Side-chain chemistry of a nanobody directed at a Bacteroidales DUF4143 domain-containing protein

The site on this DUF4143 domain-containing protein from Bacteroidales poses a problem of mixed chemistry. Acidic side chains lie close to arginines, with aromatic and aliphatic groups among them. A binder must accommodate both kinds of charge and compensate for the water it displaces from them. The binder here is a 117-residue nanobody.

Target sequence: MLLENLVAIQLFRIYGHDFDNGRVFFYHDGYEVDFYIPDDELAIQVSCSLRDEETRKRETEALQKLPHRLSCRRRLILTYDEEETISDKHGTIEVLPVWKWLLEVTQ

Starting nanobody sequence: QVQLVESGGGLVQAGGSLRLSCAASGILVKRYIMAWYRQDPGKQRALVARITPLGLIDYDDSVKGRFTISRDNAKNTVHLQMNSLKPEDTAVYYCNAKLGAKGLDYWGQGTQVTVSS

This is the structural model for those sequences.
């Protein structure tokens, strides 16, 4: 899970390495969302690719369930090289290459 | 020791503009939820604008389209550009820093904004 580790490292650089301060969570409650950041109301899935239909369904459905439990203003799927916008009843899910997201967060 | 120092307030005619600045020391503004609050006489402080570490911005509905919050991480400052000012915008404005949902709040001393008719 090299890609997920890269994302985790960047989040810890911003929010600090202390998970107990309530800034970065791993969500596990019937489904999984790799990162939730309450400060930014941001949910992040990390997947190398969404080309596999089961992977796509799992990652997308988790981000569609999460707004029932937690406030979500931005929902991301970070991939190796895929870019897409998925519309649903909660707004949009952004699919971005990790490199593009890293440029956003390191400026 | 954390310190937030506001500046840029003053008296301005309706329709005018002001730019508030908040200089921070003892914290890095890039790691905090930074916000501007206002306080009317006899009322509790109310959120005007906030910006999160990853750039999520919220405004009170009464200031949307007129006010802009921004952050300069290199100078460790936060700004509130206040355009199209109305007499109703008259208040003491406070800079606030919060480290996450459960973190401690830090407050500046406030700067007066007065908008005359």
């Amino acid at each position: 899970m090299l890609l997920e580790n890269l994302v985790a490292i960047q989040l810890f650089r911003i929010y600090g390495h202390d998970f107990d301060n309530g800034r970065v969570f791993f969500y596990h409650d019937g489904y999984e969302v790799d990162f939730y950041i309450p400060d930014d109301e941001l949910a992040i899935q990390v997947s190398c690719s969404l080309r596999d239909e089961e992977t796509r369904k799992r990652e997308t459905e988790a981000l569609q369930k999460l707004p029932h439990r937690l406030s979500c203003r931005r929902r991301l799927i970070l991939t190796y090289d895929e870019e897409e916008t998925i519309s649903d009843k909660h707004g949009t899910i952004e699919v971005l290459p990790v490199w593009k997201w890293l440029l956003e967060v390191t400026q | 020791q954390v310190q937030l120092v506001e500046s840029g307030g003053g008296l301005v005619q309706a329709g005018g503009s002001l730019r508030l600045s908040c200089a921070a020391s003892g914290i890095l503004v890039k790691r905090y939820i930074m916000a501007w609050y206002r306080q009317d006489p006899g009322k509790q402080r109310a959120l005007v604008a906030r910006i999160t570490p990853l750039g999520l911005i919220d405004y009170d509905d009464s200031v949307k389209g007129r006010f802009t919050i921004s952050r300069d991480n290199a100078k460790n400052t936060v700004h509130l550009q206040m355009n199209s000012l109305k007499p109703e915008d008259t208040a003491v404005y406070y800079c606030n820093a919060k480290l996450g949902a459960k973190g401690l709040d830090y407050w500046g001393q406030g700067t007066q904004v007065t908008v005359s008719s």

Residues are numbered sequentially along each chain, without an antibody numbering scheme. All structures and binding effects described here are computational predictions, and none is a laboratory measurement. Each step mutates the current lead, initially the starting nanobody, and is compared with it.

The first step introduces lysine in place of Gly100, and the nanobody becomes a weaker binder in the prediction. This CDR3 glycine only grazes the target's Arg23 and Asp39. Lysine adds bulk and positive charge, which may be hard to fit in the loop as it stands, but the variant cannot be placed reliably on the target. The starting design remains the lead.

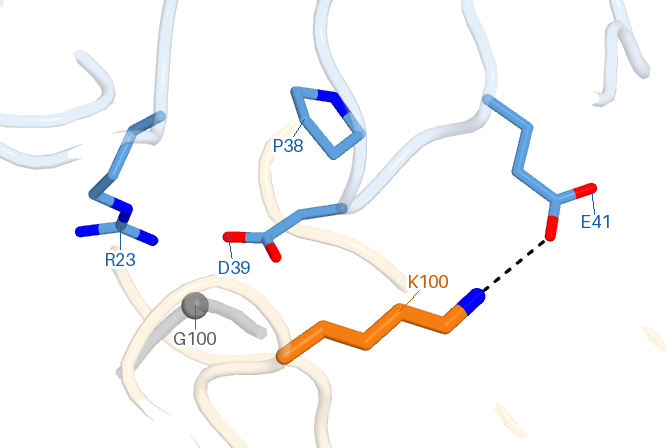
Lysine in place of Gly100 near target Arg23, Pro38, Asp39 and Glu41, with the old residue gray, the new one orange and the target's residues blue. In every panel, a dashed line is a polar contact in that particular model; the text counts only contacts that most of the models share.

The variant with aspartate in place of Leu54 is compared with the current lead, and its predicted binding is worse. This CDR2 leucine rests against target Tyr15, Asp40 and Val105, and its backbone hydrogen-bonds to Asp40. The variant has no dependable model, but aspartate would plausibly sacrifice nonpolar contact while putting one acid beside another.

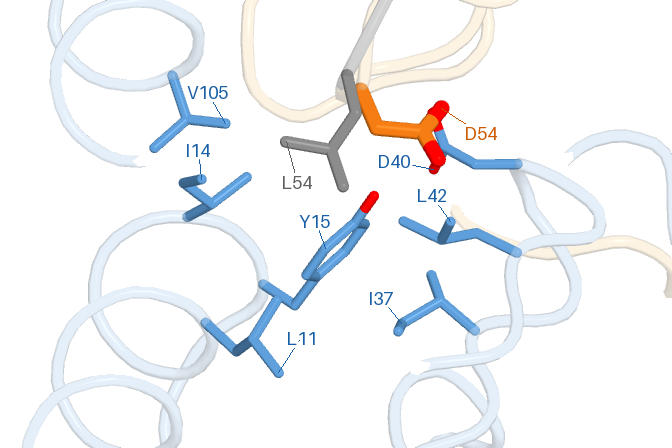
Aspartate in place of Leu54, laid onto the lead's pose, with target Tyr15, Asp40 and Val105.

In this binder, arginine in place of both Leu54 and Leu56 reduces predicted binding. Leu56 lies against target Asp40, Glu41 and Arg73. Although acids are nearby, no convincing arrangement emerges for the two arginines. Lost leucine packing or repulsion from the target's Arg73 could be responsible, and the two mutations cannot be judged separately.

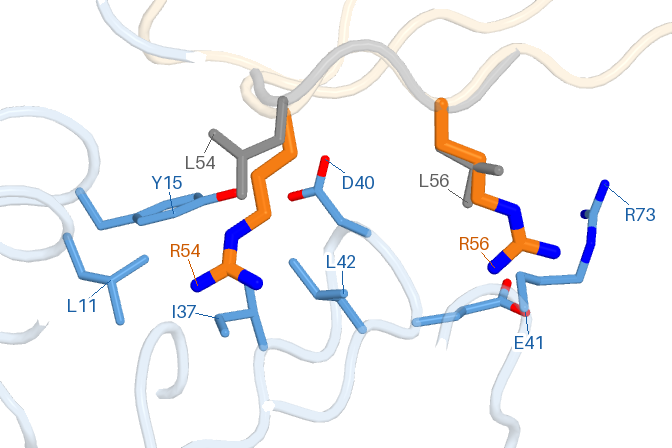
Arginines in place of Leu54 and Leu56, laid onto the lead's pose, with target Tyr15, Asp40, Glu41 and Arg73.

With histidine in place of Gly100, predicted binding deteriorates. The glycine's slight contact with target Arg23 and Asp39 gives way to an uncertain placement. As with lysine, the loop in its present form may lack room for a large side chain.

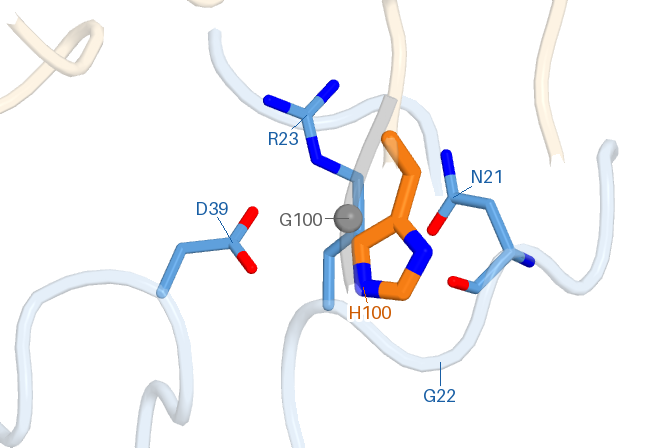
Histidine in place of Gly100, with target Asn21, Gly22, Arg23 and Asp39.

Once phenylalanine is introduced in place of Tyr32, the nanobody is expected to bind more weakly. This CDR1 tyrosine merely brushes target Arg23, and the mutation removes only its hydroxyl group. The variant's position is unresolved, and the contacts do not explain the loss.

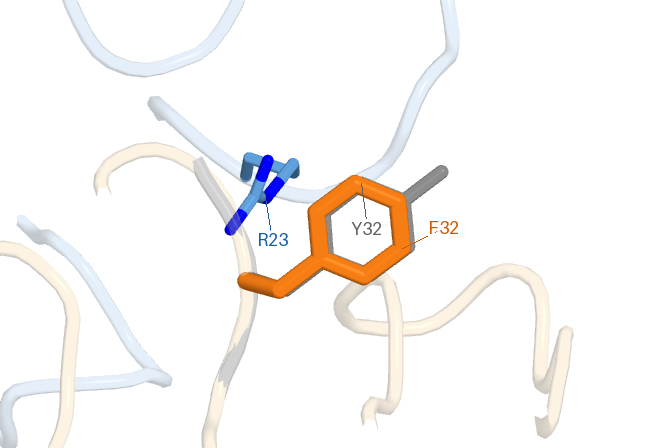
Phenylalanine in place of Tyr32, with target Arg23.

Set against the current lead, the variant with threonine in place of Leu56 is predicted to bind worse. Threonine is shorter and may fail to span the surface of target Asp40, Glu41 and Arg73 that leucine covers. No trustworthy model of the complex is available to confirm this.

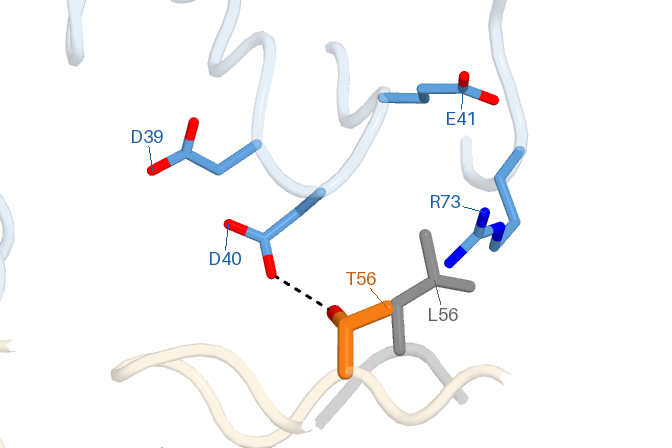
Threonine in place of Leu56, with target Asp40, Glu41 and Arg73.

Leucine in place of Arg31, together with isoleucine in place of Leu99, lowers computed binding. Both original residues meet target Arg23: Arg31 in CDR1 through a backbone hydrogen bond, despite their like charges, and Leu99 in CDR3 through packing. Any relief of repulsion appears insufficient, though the variant docks too uncertainly to assign the loss to either mutation.

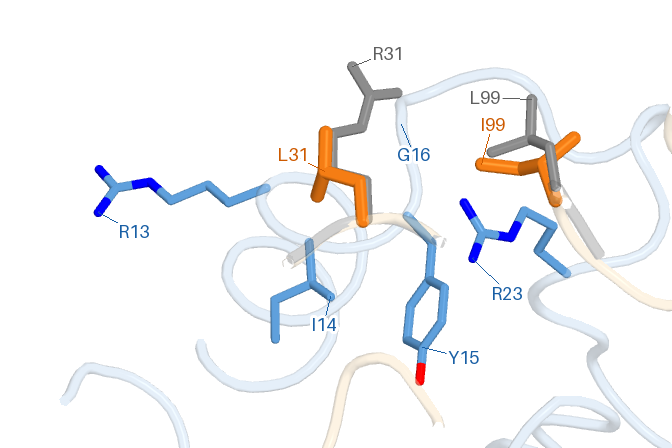
Leucine in place of Arg31 and isoleucine in place of Leu99, laid onto the lead's pose, with target Tyr15, Gly16 and Arg23.

For serine in place of Arg50 combined with isoleucine in place of Leu99, predicted binding declines. Serine cannot reproduce the salt bridge from this CDR2 arginine to target Glu41, and isoleucine may fit target Arg23 differently. Neither explanation is established, since the mutations come together and the variant lacks a reliable model. The starting design is still the lead.

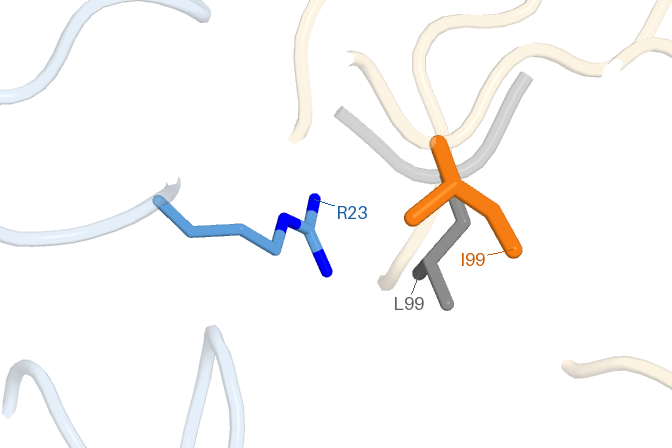
Isoleucine in place of Leu99, laid onto the lead's pose, with target Arg23.

Once tyrosine is introduced in place of Leu56, the nanobody becomes a tighter binder in the prediction. Tyrosine keeps leucine's contacts with target Asp40 and Arg73, gives up Glu41, and reaches Arg74, with which it forms a hydrogen bond. A broad ring with a polar tip seems to suit this charged surface.

The neighboring contacts shift too. The binder's Arg50 loses its salt bridge to target Glu41 and now lies near target Arg73. Packing against target Asp39 passes from the binder's Thr52 to Pro53, and the Gly100 backbone gains a hydrogen bond to that aspartate. This variant becomes the current lead.

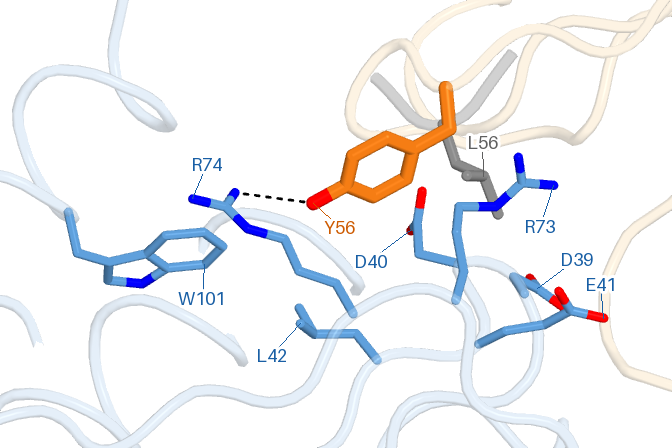
Tyrosine in place of Leu56, with target Asp40, Glu41, Arg73 and Arg74.

The variant with tyrosine in place of Asp58 is judged against this lead, and its predicted binding is far worse. The CDR2 aspartate forms a salt bridge with target Arg73, which a neutral ring cannot supply. The variant has no credible placement, suggesting that the charge pair helps anchor the loop.

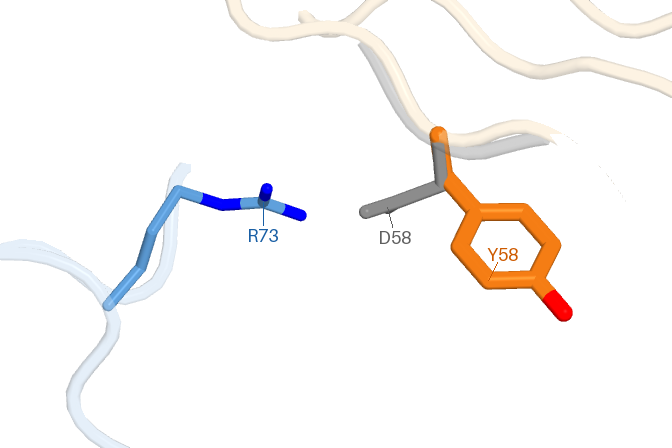
Tyrosine in place of Asp58, laid onto the lead's pose, with target Arg73.

In this binder, serine in place of Leu99 together with lysine in place of Gly100 boosts predicted binding. Where leucine leaned on target Arg23, serine hydrogen-bonds to target Asp39. Lysine retains glycine's backbone hydrogen bond to Asp39, lies against target Pro38 and forms a salt bridge with target Glu41. The binder's Ala101 adds a backbone hydrogen bond to Asp39.

Lysine alone fares worse in the starting design, so its value apparently depends on context, perhaps the smaller neighbor at 99 or the tyrosine at 56. Neither mutation can take sole credit, and both are carried forward.

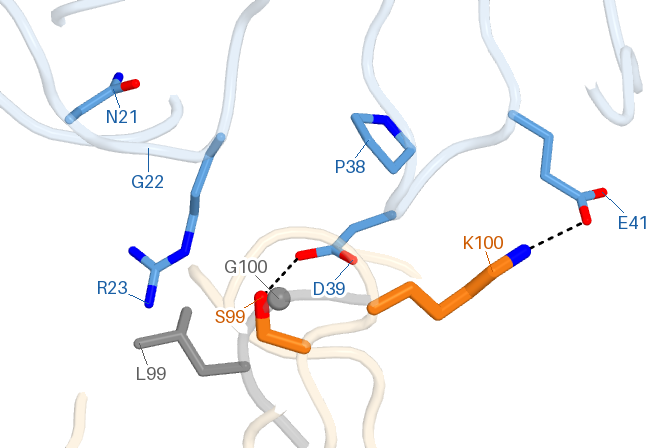
Serine in place of Leu99 and lysine in place of Gly100, with target Arg23, Pro38, Asp39 and Glu41.

With arginine in place of Lys102, predicted binding improves. The CDR3 lysine sits against target Arg23, another positive residue. Arginine instead lies along target Asp18 and Phe19, forms a salt bridge with Asp18 and hydrogen-bonds to the backbone of target Tyr15. The charge is unchanged, so the gain probably reflects the flat guanidinium group, which can engage several partners at once. This variant becomes the current lead.

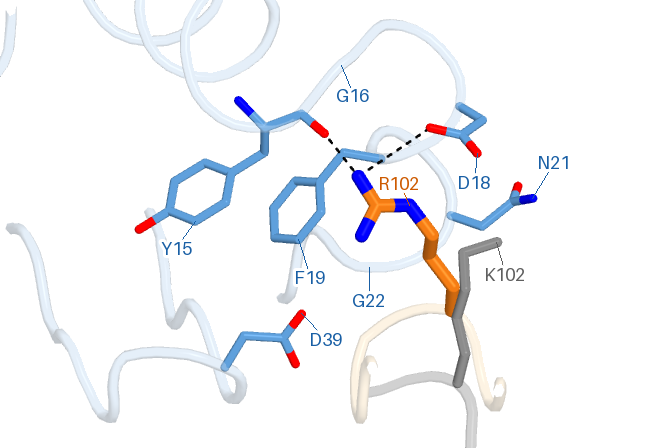
Arginine in place of Lys102, with target Tyr15, Asp18 and Phe19.

Once leucine is introduced in place of Arg50, the nanobody is predicted to be a far weaker binder. The arginine's proximity to target Arg73 looks unfavorable, yet without it the nanobody adopts a different pose, with leucine against target Leu70. Arg50 may help set the orientation, but its contacts do not show how.

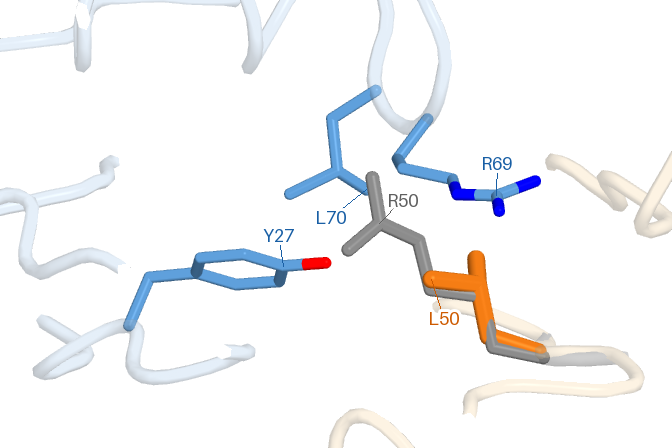
Leucine in place of Arg50, with the previous binder laid onto the new pose, near target Tyr27, Arg69 and Leu70.

Compared with the current lead, the variant with glutamate in place of Pro53 has much poorer predicted binding. Proline nestles against target Tyr15, Asp39 and Asp40. The variant cannot be positioned with confidence; likely causes are an acid brought up to two aspartates and the loss of proline's constraint on CDR2.

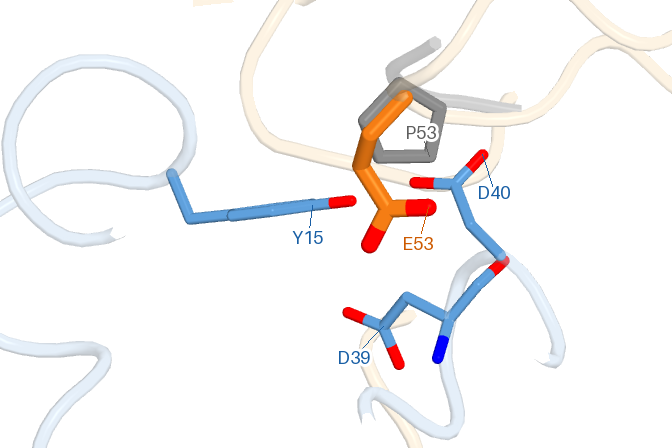
Glutamate in place of Pro53, laid onto the lead's pose, with target Tyr15, Asp39 and Asp40.

Methionine in place of Ser99 sharply reduces computed binding. The hydrogen bond to target Asp39 disappears, and methionine leans on target Arg23, as leucine did. The binder's Ala101 loses its contacts with target Pro38 and Asp39, Arg102 loses its salt bridge to target Asp18, and Arg31 returns to target Arg23. A small polar residue at 99 thus appears to seat the whole CDR3 loop.

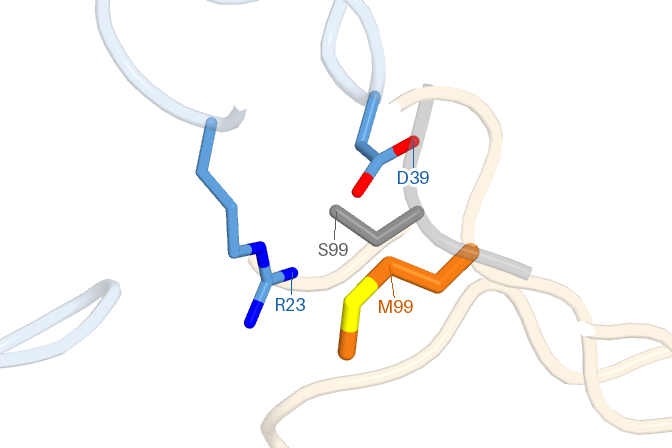
Methionine in place of Ser99, with target Arg23 and Asp39.

When tyrosine in place of Asp58 is tried on the present lead, predicted binding deteriorates severely. The salt bridge to target Arg73 is again removed, and again no reliable complex results. The added CDR3 contacts apparently cannot compensate.

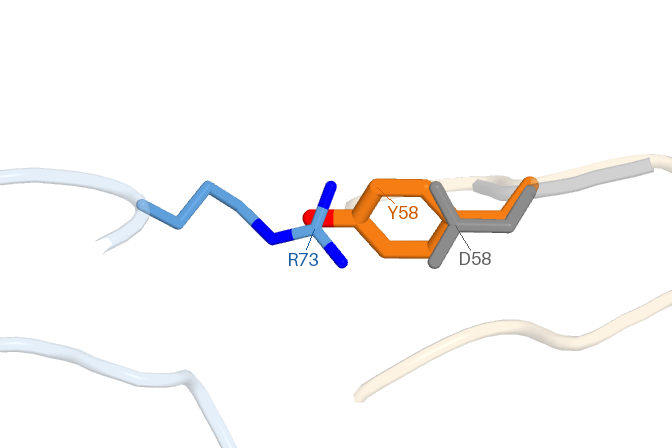
Tyrosine in place of Asp58, laid onto the later lead's pose, with target Arg73.

Once phenylalanine is introduced in place of Arg102, the nanobody is expected to bind far more weakly. The ring touches target Asp18, Asn21, Gly22 and Arg23, but lacks arginine's salt bridge to Asp18, hydrogen bond to Tyr15 and contact with Phe19. The binder's Arg31 regains its backbone bond to target Arg23. Nonpolar bulk seems a poor substitute for arginine's polar interactions.

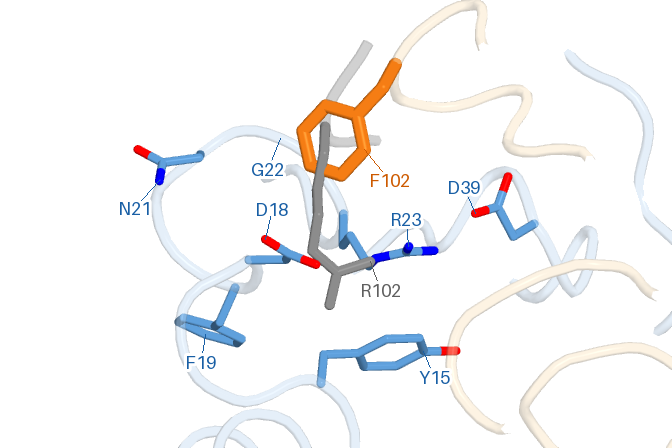
Phenylalanine in place of Arg102, with target Tyr15, Asp18, Phe19 and Arg23.

The variant with glutamate in place of Arg31 is compared with the current lead, and its predicted binding is far worse. Arginine here rests against target Tyr15 and Gly16, whereas glutamate makes a backbone hydrogen bond to target Arg23 without a salt bridge. The binder's Arg102 also contacts Arg23, and Lys100 leaves target Pro38. Thr52 and Leu54 gain packing, but apparently too little to offset these shifts.

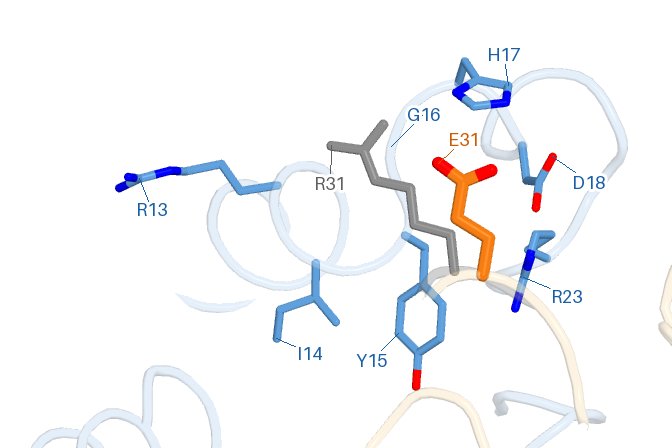
Glutamate in place of Arg31, with target Tyr15, Gly16 and Arg23.

The best design overall carries tyrosine in place of Leu56, serine in place of Leu99, lysine in place of Gly100 and arginine in place of Lys102. It is predicted to bind far better than the starting nanobody, with moderate confidence in the modelled interface.

Final nanobody sequence: QVQLVESGGGLVQAGGSLRLSCAASGILVKRYIMAWYRQDPGKQRALVARITPLGYIDYDDSVKGRFTISRDNAKNTVHLQMNSLKPEDTAVYYCNAKSKARGLDYWGQGTQVTVSS

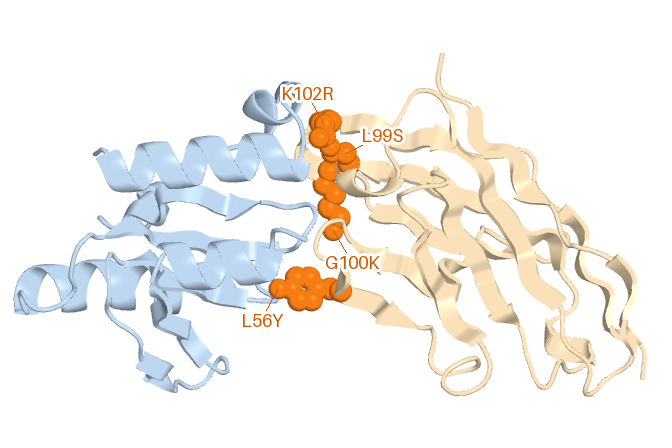
The whole final complex, with the target pale blue, the binder pale orange and the side chains that differ from the start as orange spheres.

On this target, the predictions favor a CDR3 that supplies hydrogen bonds and positive charge to the acidic residues. This means small, polar Ser99 and the backbone of residues 100 and 101 at target Asp39, Lys100 at target Glu41 when Ser99 and Tyr56 accompany it, and Arg102 at target Asp18. In CDR2 they favor nonpolar Pro53 and Leu54 against target Tyr15, Asp40 and Val105, a hydrogen bond from Thr52 to Asp40, aromatic Tyr56 reaching target Arg74, and acidic Asp58 paired with target Arg73. Arg31 and Arg50 are best retained.

The predictions disfavor acids at binder positions 31, 53 and 54, threonine at 56, loss of the charge at 50 or 58, and large nonpolar side chains at 99 and 102. Contact with target Arg23 recurs in weaker variants, and the predictions prefer a binder seated instead on the target's Asp18, Phe19 and Pro38 to Glu41.